# Side-chain edits in a minibinder against an actinomycete HEAT repeat protein

The site on this HEAT repeat protein from Actinomycetes posed a problem of mixed chemistry. Its helices presented leucine, valine and alanine beside hydroxyl groups, acids and arginines, so a binder had to cover nonpolar surface while accommodating the polar groups around it. The starting design was a 66-residue minibinder that met the site with two helices.

Target sequence: MPEGEEPELAGVLATQLGRGERETRLSLSRALIALGEVIMPTLRAAMTDLDPRVRQHAIATERLSRDPDAGFEFAIEEAKRIVALGTTGQEG

Starting binder sequence: SLFEELERLEREAKRVDRKIHDFAQVIIANASGNPDVKAAYLRYLSSLLREGERVYRKIEKVAAQM

Here is the predicted structure of the unmutated complex.
């Protein structure tokens, strides 16, 4: 199959991140970081997804990949602020 | 009954959630620099995520009938 699966995968990831148990969402985020370059196209697609839950989790995961010591709670709160600022700016 | 079907689907969703968690732990513990291994991990993780999505869609369908 061609390399066109990133948007579909971002959508299924969003479903799990919006509905999964807290522990599973944390484990999933850590696994995505461990996958590294192979998941980066999917993460980049997810960072611009129409669903703000997808955007915030993708942003948090990318943040942790740059600074693993930051911690998931801080990364997710930072990502929530980034998503909220983007939404406010779009309402313009 | 719709309630019994919803209960069954929610148990299924919990089982899939556990599978995702368990495999995520495998990835965390065994991630290497080998891109072929990482691609295989991503393919299997993707299949689990799709399984979860199918269960959630069924839950939504049943809940809409209630």
């Amino acid at each position: 199959m061609p390399e066109g699966e990133e948007p579909e995968l971002a959508g299924v990831l969003a479903t799990q991140l919006g509905r999964g148990e807290r522990e599973t969402r944390l484990s999933l985020s850590r696994a995505l970081i461990a996958l590294g370059e192979v998941i980066m196209p999917t993460l980049r697609a997810a960072m611009t997804d129409l669903d703000p839950r997808v955007r915030q989790h993708a942003i948090a995961t990318e943040r942790l990949s740059r600074d693993p010591d930051a911690g998931f709670e801080f990364a997710i709160e930072e990502a929530k602020r980034i998503v909220a600022l983007g939404t406010t700016g779009q309402e313009g | 009954s719709l309630f019994e079907e919803l209960e069954r689907l929610e148990r299924e969703a919990k089982r899939v959630d556990r599978k995702i968690h368990d495999f995520a732990q495998v990835i965390i513990a065994n991630a290497s620099g080998n891109p072929d291994v990482k691609a295989a991990y991503l393919r299997y993780l993707s299949s689990l995520l799709r399984e979860g999505e199918r269960v959630y869609r069924k839950i939504e369908k049943v809940a809409a009938q209630m």

All structures and binding outcomes here are predictions, with no measured affinities behind them. Each variant was made by editing the incumbent, the best binder up to that point, and was compared with it.

## 1. Leu42Ile/Glu53Pro

Leu42Ile/Glu53Pro, both in the binder's second helix, left predicted binding about the same, and the starting design remained the incumbent. Ile42 kept the leucine's contacts with target Leu35, Val38 and Ile39 but no longer reached Leu9. Pro53 touched target Thr15, as the glutamate had, but lost Val12. Elsewhere, binder Lys38 gained a hydrogen bond to the backbone of target Leu35, while binder Asp17 lost one to target Gln16. These gains and losses may have offset one another.

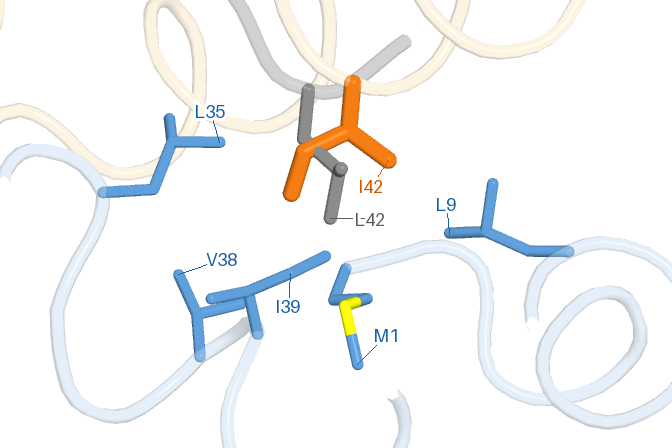
Leu42Ile is shown with the old side chain in gray, the new one in orange and target residues, including Leu9, Leu35, Val38 and Ile39, in blue. Only one of the repeated predictions is pictured each time, with dashes for its possible hydrogen bonds; the text counts only contacts that most of the models share.

## 2. Ala24Leu

With Ala24Leu in the first helix, the design ranked about level with the incumbent, and the edit was not kept. Alanine had touched only target Ser27, whereas leucine also reached Leu28 and Ala31. However, binder Leu45 lost target Leu28, and binder Glu53 lost target Val12. The larger side chain appeared to redistribute the packing without a net benefit.

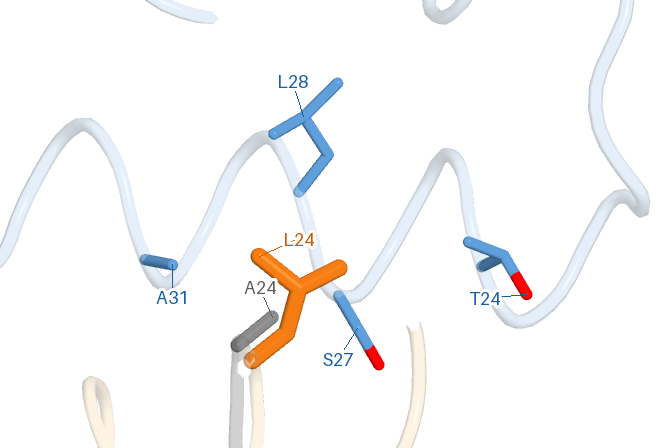
Ala24Leu is shown beside target Thr24, Ser27, Leu28 and Ala31.

## 3. Ala24Phe/Arg50Lys

Ala24Phe/Arg50Lys, one edit in each helix, was predicted to bind more weakly. Phe24 reached the same target residues as leucine had. Lys50 preserved the arginine's salt bridge to target Glu8 but lost its contact with Val12. Binder Asp17 gave up its hydrogen bonds to target Gln16 and the Glu21 backbone, pairing instead with Arg19. The bulky ring may have shifted the first helix, although the two edits were not separated.

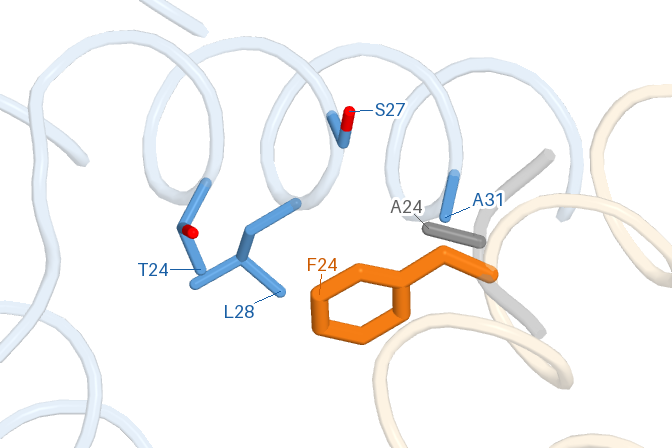
Ala24Phe is shown with target Thr24, Ser27, Leu28 and Ala31.

## 4. Leu42Ile/Ser46Glu

Predicted affinity rose with Leu42Ile/Ser46Glu, and this pair of second-helix edits was carried forward in a new incumbent. Ile42 again lay against target Leu35, Val38 and Ile39 while releasing Leu9, and the hydrogen bond from binder Lys38 to the target Leu35 backbone reappeared. Ser46 had only grazed target Leu9, but the longer glutamate rested against it, presumably through its methylene groups.

Glu46 may therefore have covered surface that Ile42 vacated. The contrast with variant 1 fitted that reading, but that variant also carried a proline, and neither of the present edits was tested alone.

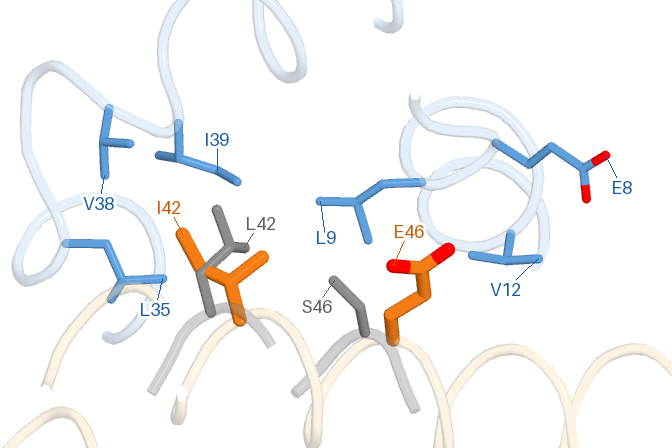
Leu42Ile/Ser46Glu is shown with target Glu8, Leu9, Val12, Leu35, Val38 and Ile39.

## 5. Ala24Lys

The calculation strongly disfavored Ala24Lys in the first helix. The binder adopted a different pose, in which position 24 left target Ser27, formed a salt bridge with target Glu6 and lay against Leu9. In the original pose, larger side chains here had reached target Leu28 and Ala31, poor partners for an ammonium group. The cost of burying a charge there probably drove the rearrangement.

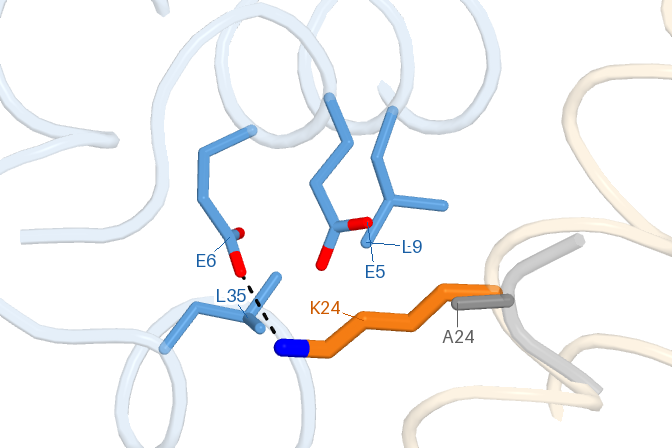
Ala24Lys is shown near target Glu5, Glu6, Leu9 and Leu35, with the old binder laid onto the new pose.

## 6. Tyr41Gln

Tyr41Gln, in the second helix, made no appreciable difference to predicted affinity and was not adopted. Both side chains made only glancing contact with target Leu35. The aromatic ring evidently contributed little that a flexible amide could not replace.

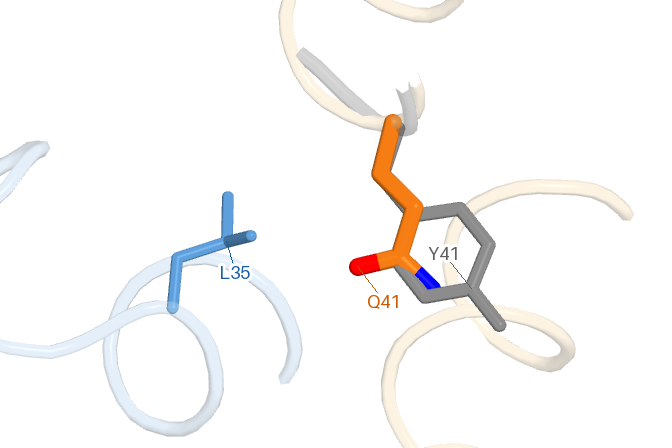
Tyr41Gln is shown next to target Leu35.

## 7. Ala24Arg/Gln25Ile

Ala24Arg/Gln25Ile ranked far lower than the incumbent. These neighboring first-helix positions had faced target Ser27, with Ala24 resting on it and Gln25 only brushing it. The variant could not be placed reliably on the target, so no new contacts could be assigned. The lysine result made the charge at position 24 a plausible cause, though this pair alone could not establish that.

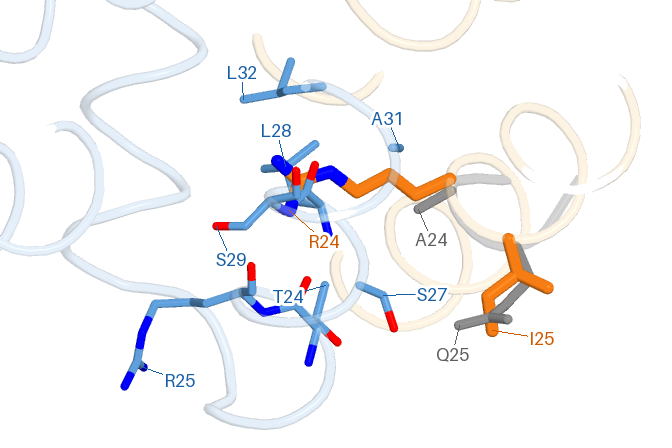
Ala24Arg/Gln25Ile is shown laid onto the earlier design's pose, near target Thr24, Ser27, Leu28 and Ala31.

## 8. Asp17Gln/Ile28Asn

The modelled interface deteriorated sharply with Asp17Gln/Ile28Asn, both in the first helix. Asp17 had hydrogen-bonded to target Thr24 and the Glu21 backbone, while Ile28 had packed against target Arg30 and Ala31. No dependable arrangement of the complex emerged. Glutamine lengthened and neutralized a short hydrogen-bond acceptor, and asparagine put a polar group at a nonpolar contact. Either change, or both, could have been responsible.

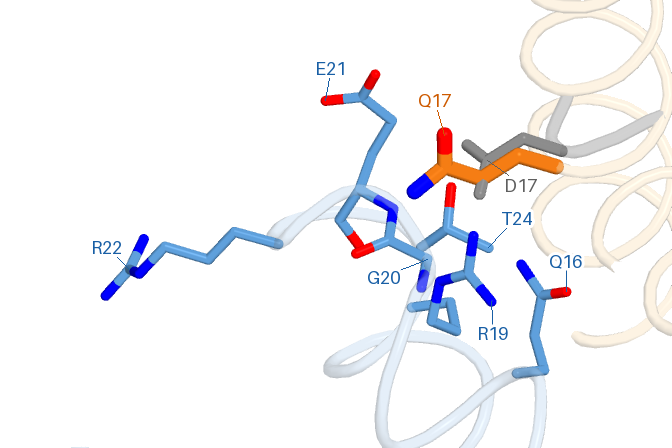
Asp17Gln is shown laid onto the earlier design's pose, near target Gln16, Arg19, Glu21 and Thr24.

## 9. Leu49Trp

Predicted affinity fell with Leu49Trp in the second helix. Leucine had sat among target Val12, Leu13 and Gln16. Tryptophan kept Val12 but otherwise turned toward Glu8 and Gly11, donating a hydrogen bond to the Gly11 backbone. Binder Glu46 moved from target Leu9 to Glu8, and binder Glu53 lost target Thr15. The indole was probably too large for the leucine's site, and its hydrogen bond did not appear to repay the disturbed packing.

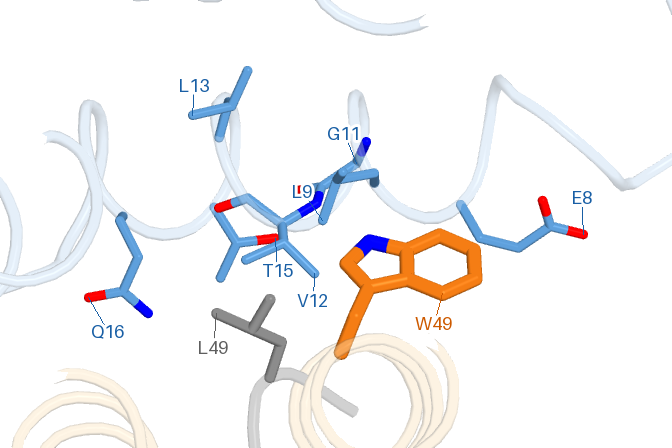
Leu49Trp is shown among target Glu8, Gly11, Val12, Leu13 and Gln16.

## 10. Ile27Pro

Ile27Pro, late in the first helix, was disfavored by the calculation. Isoleucine had covered target Ala31 and Leu35, whereas proline made no persistent contact with the target. Neighboring binder Ile28 also lost target Arg30 and Ala31. Proline lacks the backbone NH needed for helical hydrogen bonding, so local distortion may have compounded the loss of the branched side chain.

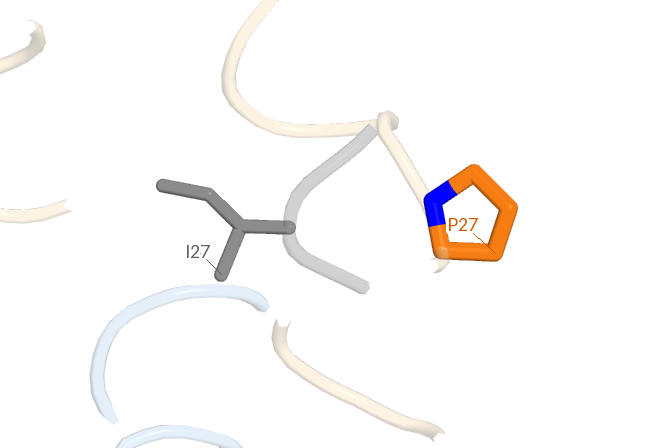
Ile27Pro is shown with the old binder laid onto the new pose and no target residue close enough to be drawn.

## 11. Ile28Leu

Predicted binding held roughly steady with Ile28Leu, near the end of the first helix, and the incumbent was retained. Leucine maintained the contact with target Arg30 but lost Ala31. The position seemed to tolerate different branching in a side chain of the same size and nonpolar character.

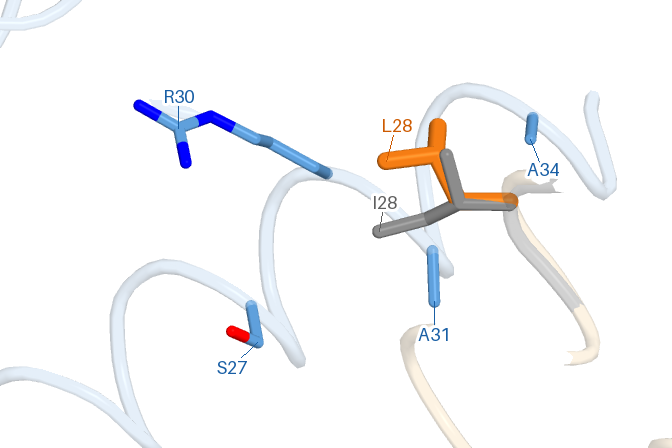
Ile28Leu is shown with target Ser27, Arg30, Ala31 and Ala34.

## 12. Ala24Val/Glu46Ile

The variant carrying Ala24Val/Glu46Ile, one edit in each helix, ranked lower. Val24 added target Leu28 and Ala31 to the alanine's contact with Ser27, and Ile46 touched target Leu9 as glutamate had. Binder His21, however, lost its hydrogen bond to target Ser27. Valine branches close to the backbone and may have crowded that interaction, but a cost from replacing Glu46 could not be excluded.

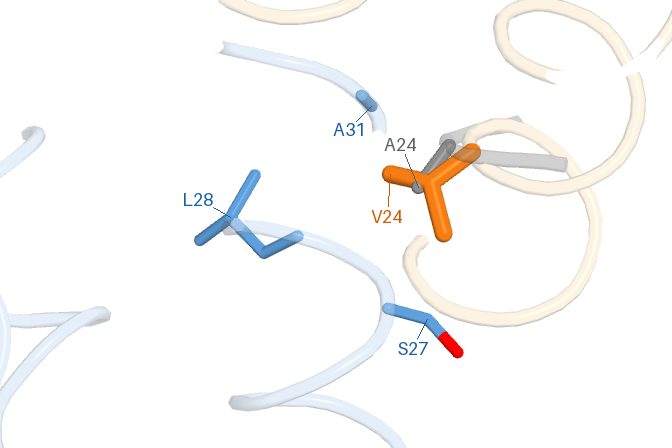
Ala24Val is shown against target Ser27, Leu28 and Ala31.

## 13. Ile42Tyr

With Ile42Tyr in the second helix, the binder was predicted to bind more weakly. Tyrosine kept target Leu35, Val38 and Ile39, reached Leu9 and hydrogen-bonded to target Thr42. Binder Arg50 also gained a hydrogen bond to the target Pro7 backbone. Against this, binder Lys38 lost its hydrogen bond to the target Leu35 backbone, and binder Leu49 lost target Val12 while gaining Leu28. The ring may have displaced the helix enough to outweigh its added contacts.

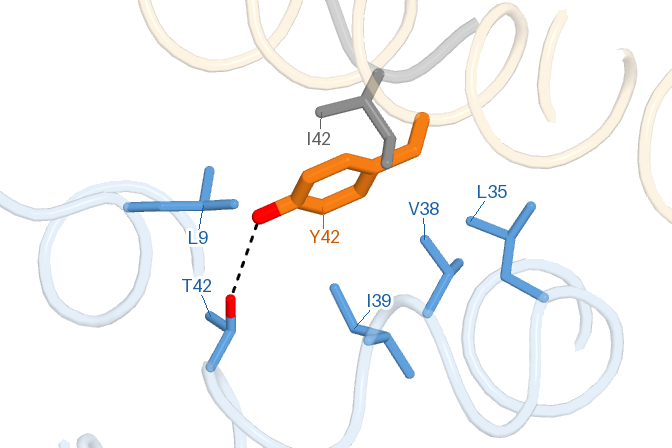
Ile42Tyr is shown with target Leu9, Leu35, Val38, Ile39 and Thr42.

## 14. Arg50Glu

The calculation was largely indifferent to Arg50Glu in the second helix, and the edit was not kept. Arginine had formed a salt bridge with target Glu8 and touched Val12. Glutamate lost both interactions and brought its negative charge near target Glu6. The contacts did not explain why this was tolerated, although solvent-exposed ion pairs often contribute little.

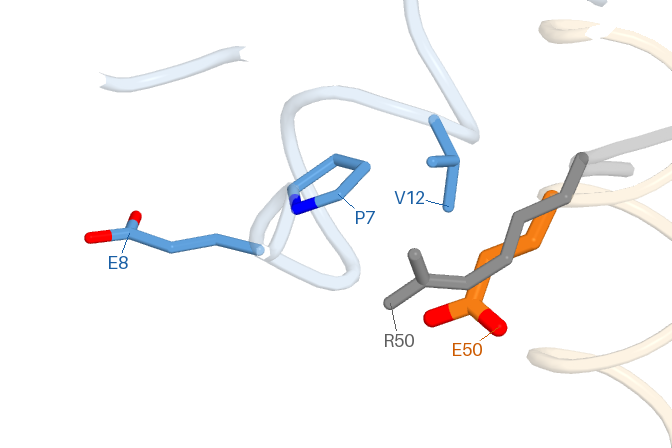
Arg50Glu is shown near target Pro7, Glu8 and Val12.

## 15. Ala24Arg

Predicted affinity fell steeply with Ala24Arg alone. Where the first-helix alanine had fitted against target Ser27, arginine left the complex without a well-defined pose. This edit was thus sufficient for a loss like that of variant 7, without Gln25Ile. Together with the lysine result, it suggested that this part of the target could not accommodate a long, positively charged side chain.

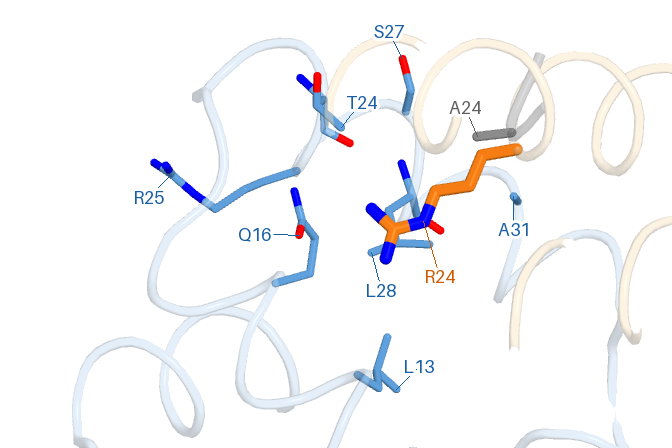
Ala24Arg is shown laid onto the earlier design's pose, near target Thr24, Ser27, Leu28 and Ala31.

## 16. Leu49Trp/Glu53Met

The modelled interface deteriorated with Leu49Trp/Glu53Met, a turn apart in the second helix. Trp49 again traded target Leu13 and Gln16 for Glu8 and Gly11, with the same backbone hydrogen bond. Met53 made no lasting contact, whereas glutamate had touched target Val12 and Thr15, and binder Ile20 lost target Gln16. Methionine did not rescue the tryptophan, which had already ranked lower on its own.

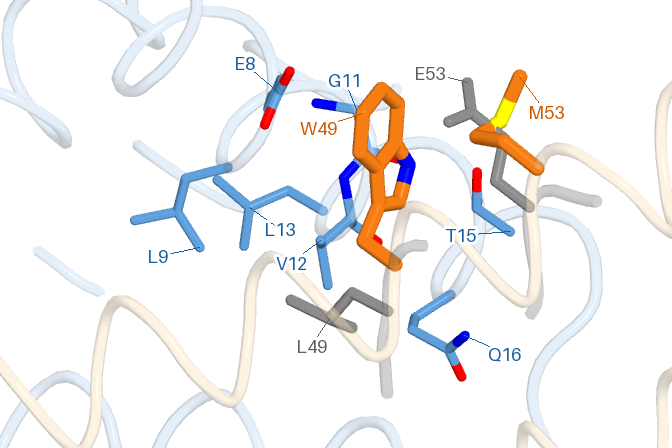
Leu49Trp/Glu53Met is shown with target Glu8, Gly11, Val12, Leu13, Thr15 and Gln16.

## 17. Tyr56Glu

Tyr56Glu, in the second helix, was predicted to bind more tightly and became the incumbent. Tyrosine had lain against target Thr15 and Arg19, whereas glutamate only skirted Gln16 and Arg19. Binder Glu46 gained contact with target Glu8, but binder Ile20 lost target Gln16, and binder Glu60 lost its salt bridge to target Arg19. These changes did not readily account for the gain. A carboxylate might have suited the polar surroundings of Arg19 better than a ring, although Glu56 formed no salt bridge.

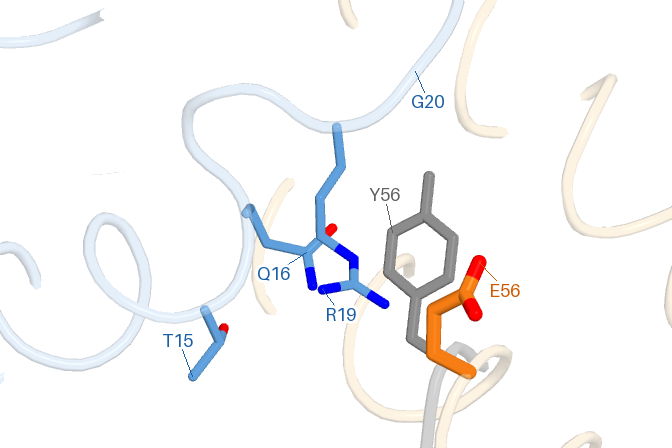
Tyr56Glu is shown near target Thr15, Gln16, Arg19 and Gly20.

## The final design

The best design overall carried Leu42Ile/Ser46Glu/Tyr56Glu. It ranked higher than the starting design, and its interface was modelled with confidence.

Final binder sequence: SLFEELERLEREAKRVDRKIHDFAQVIIANASGNPDVKAAYIRYLESLLREGERVERKIEKVAAQM

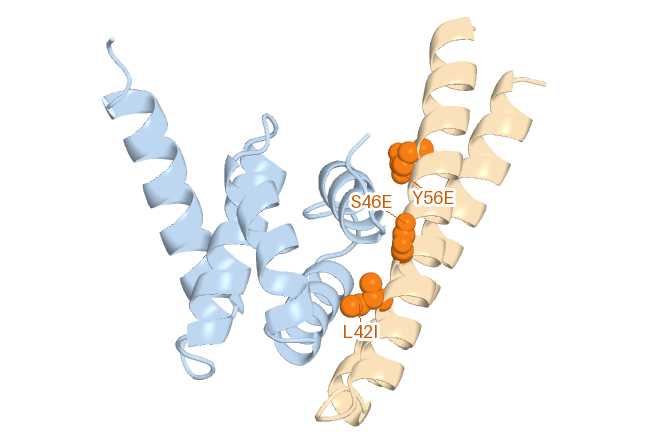
The whole final complex is shown with the target in pale blue, the binder in pale orange and the side chains that differ from the start as orange spheres.

## What the predictions favored at this site

The predictions favored aliphatic side chains of moderate size over the target's nonpolar surface. Binder Ile27 covered target Ala31 and Leu35, Ile42 met Leu35 and Val38, and Leu49 sat among Val12, Leu13 and Gln16. Binder Leu45, never edited, lay on target Leu28, and either isoleucine or leucine served at binder position 28 beside target Arg30. Alanine was sufficient at binder position 24, where leucine was tolerated without benefit.

Polar residues bordered this core. Binder Asp17 hydrogen-bonded to target Thr24 and the Glu21 backbone, His21 to Ser27, and Lys38 to the Leu35 backbone, though none was tested by a single edit. Glutamate was favored at binder position 56 and, together with Ile42, at position 46, despite lying near target Glu8. The binder's Tyr41 ring and Arg50 salt bridge appeared dispensable.

Among single edits, the calculation most strongly disfavored lysine or arginine at binder position 24. It also disfavored proline at 27, tyrosine at 42 and tryptophan at 49. Both aromatic replacements added hydrogen bonds yet ranked lower, which suggested that fitting the existing packing mattered more at this site than reaching additional target residues.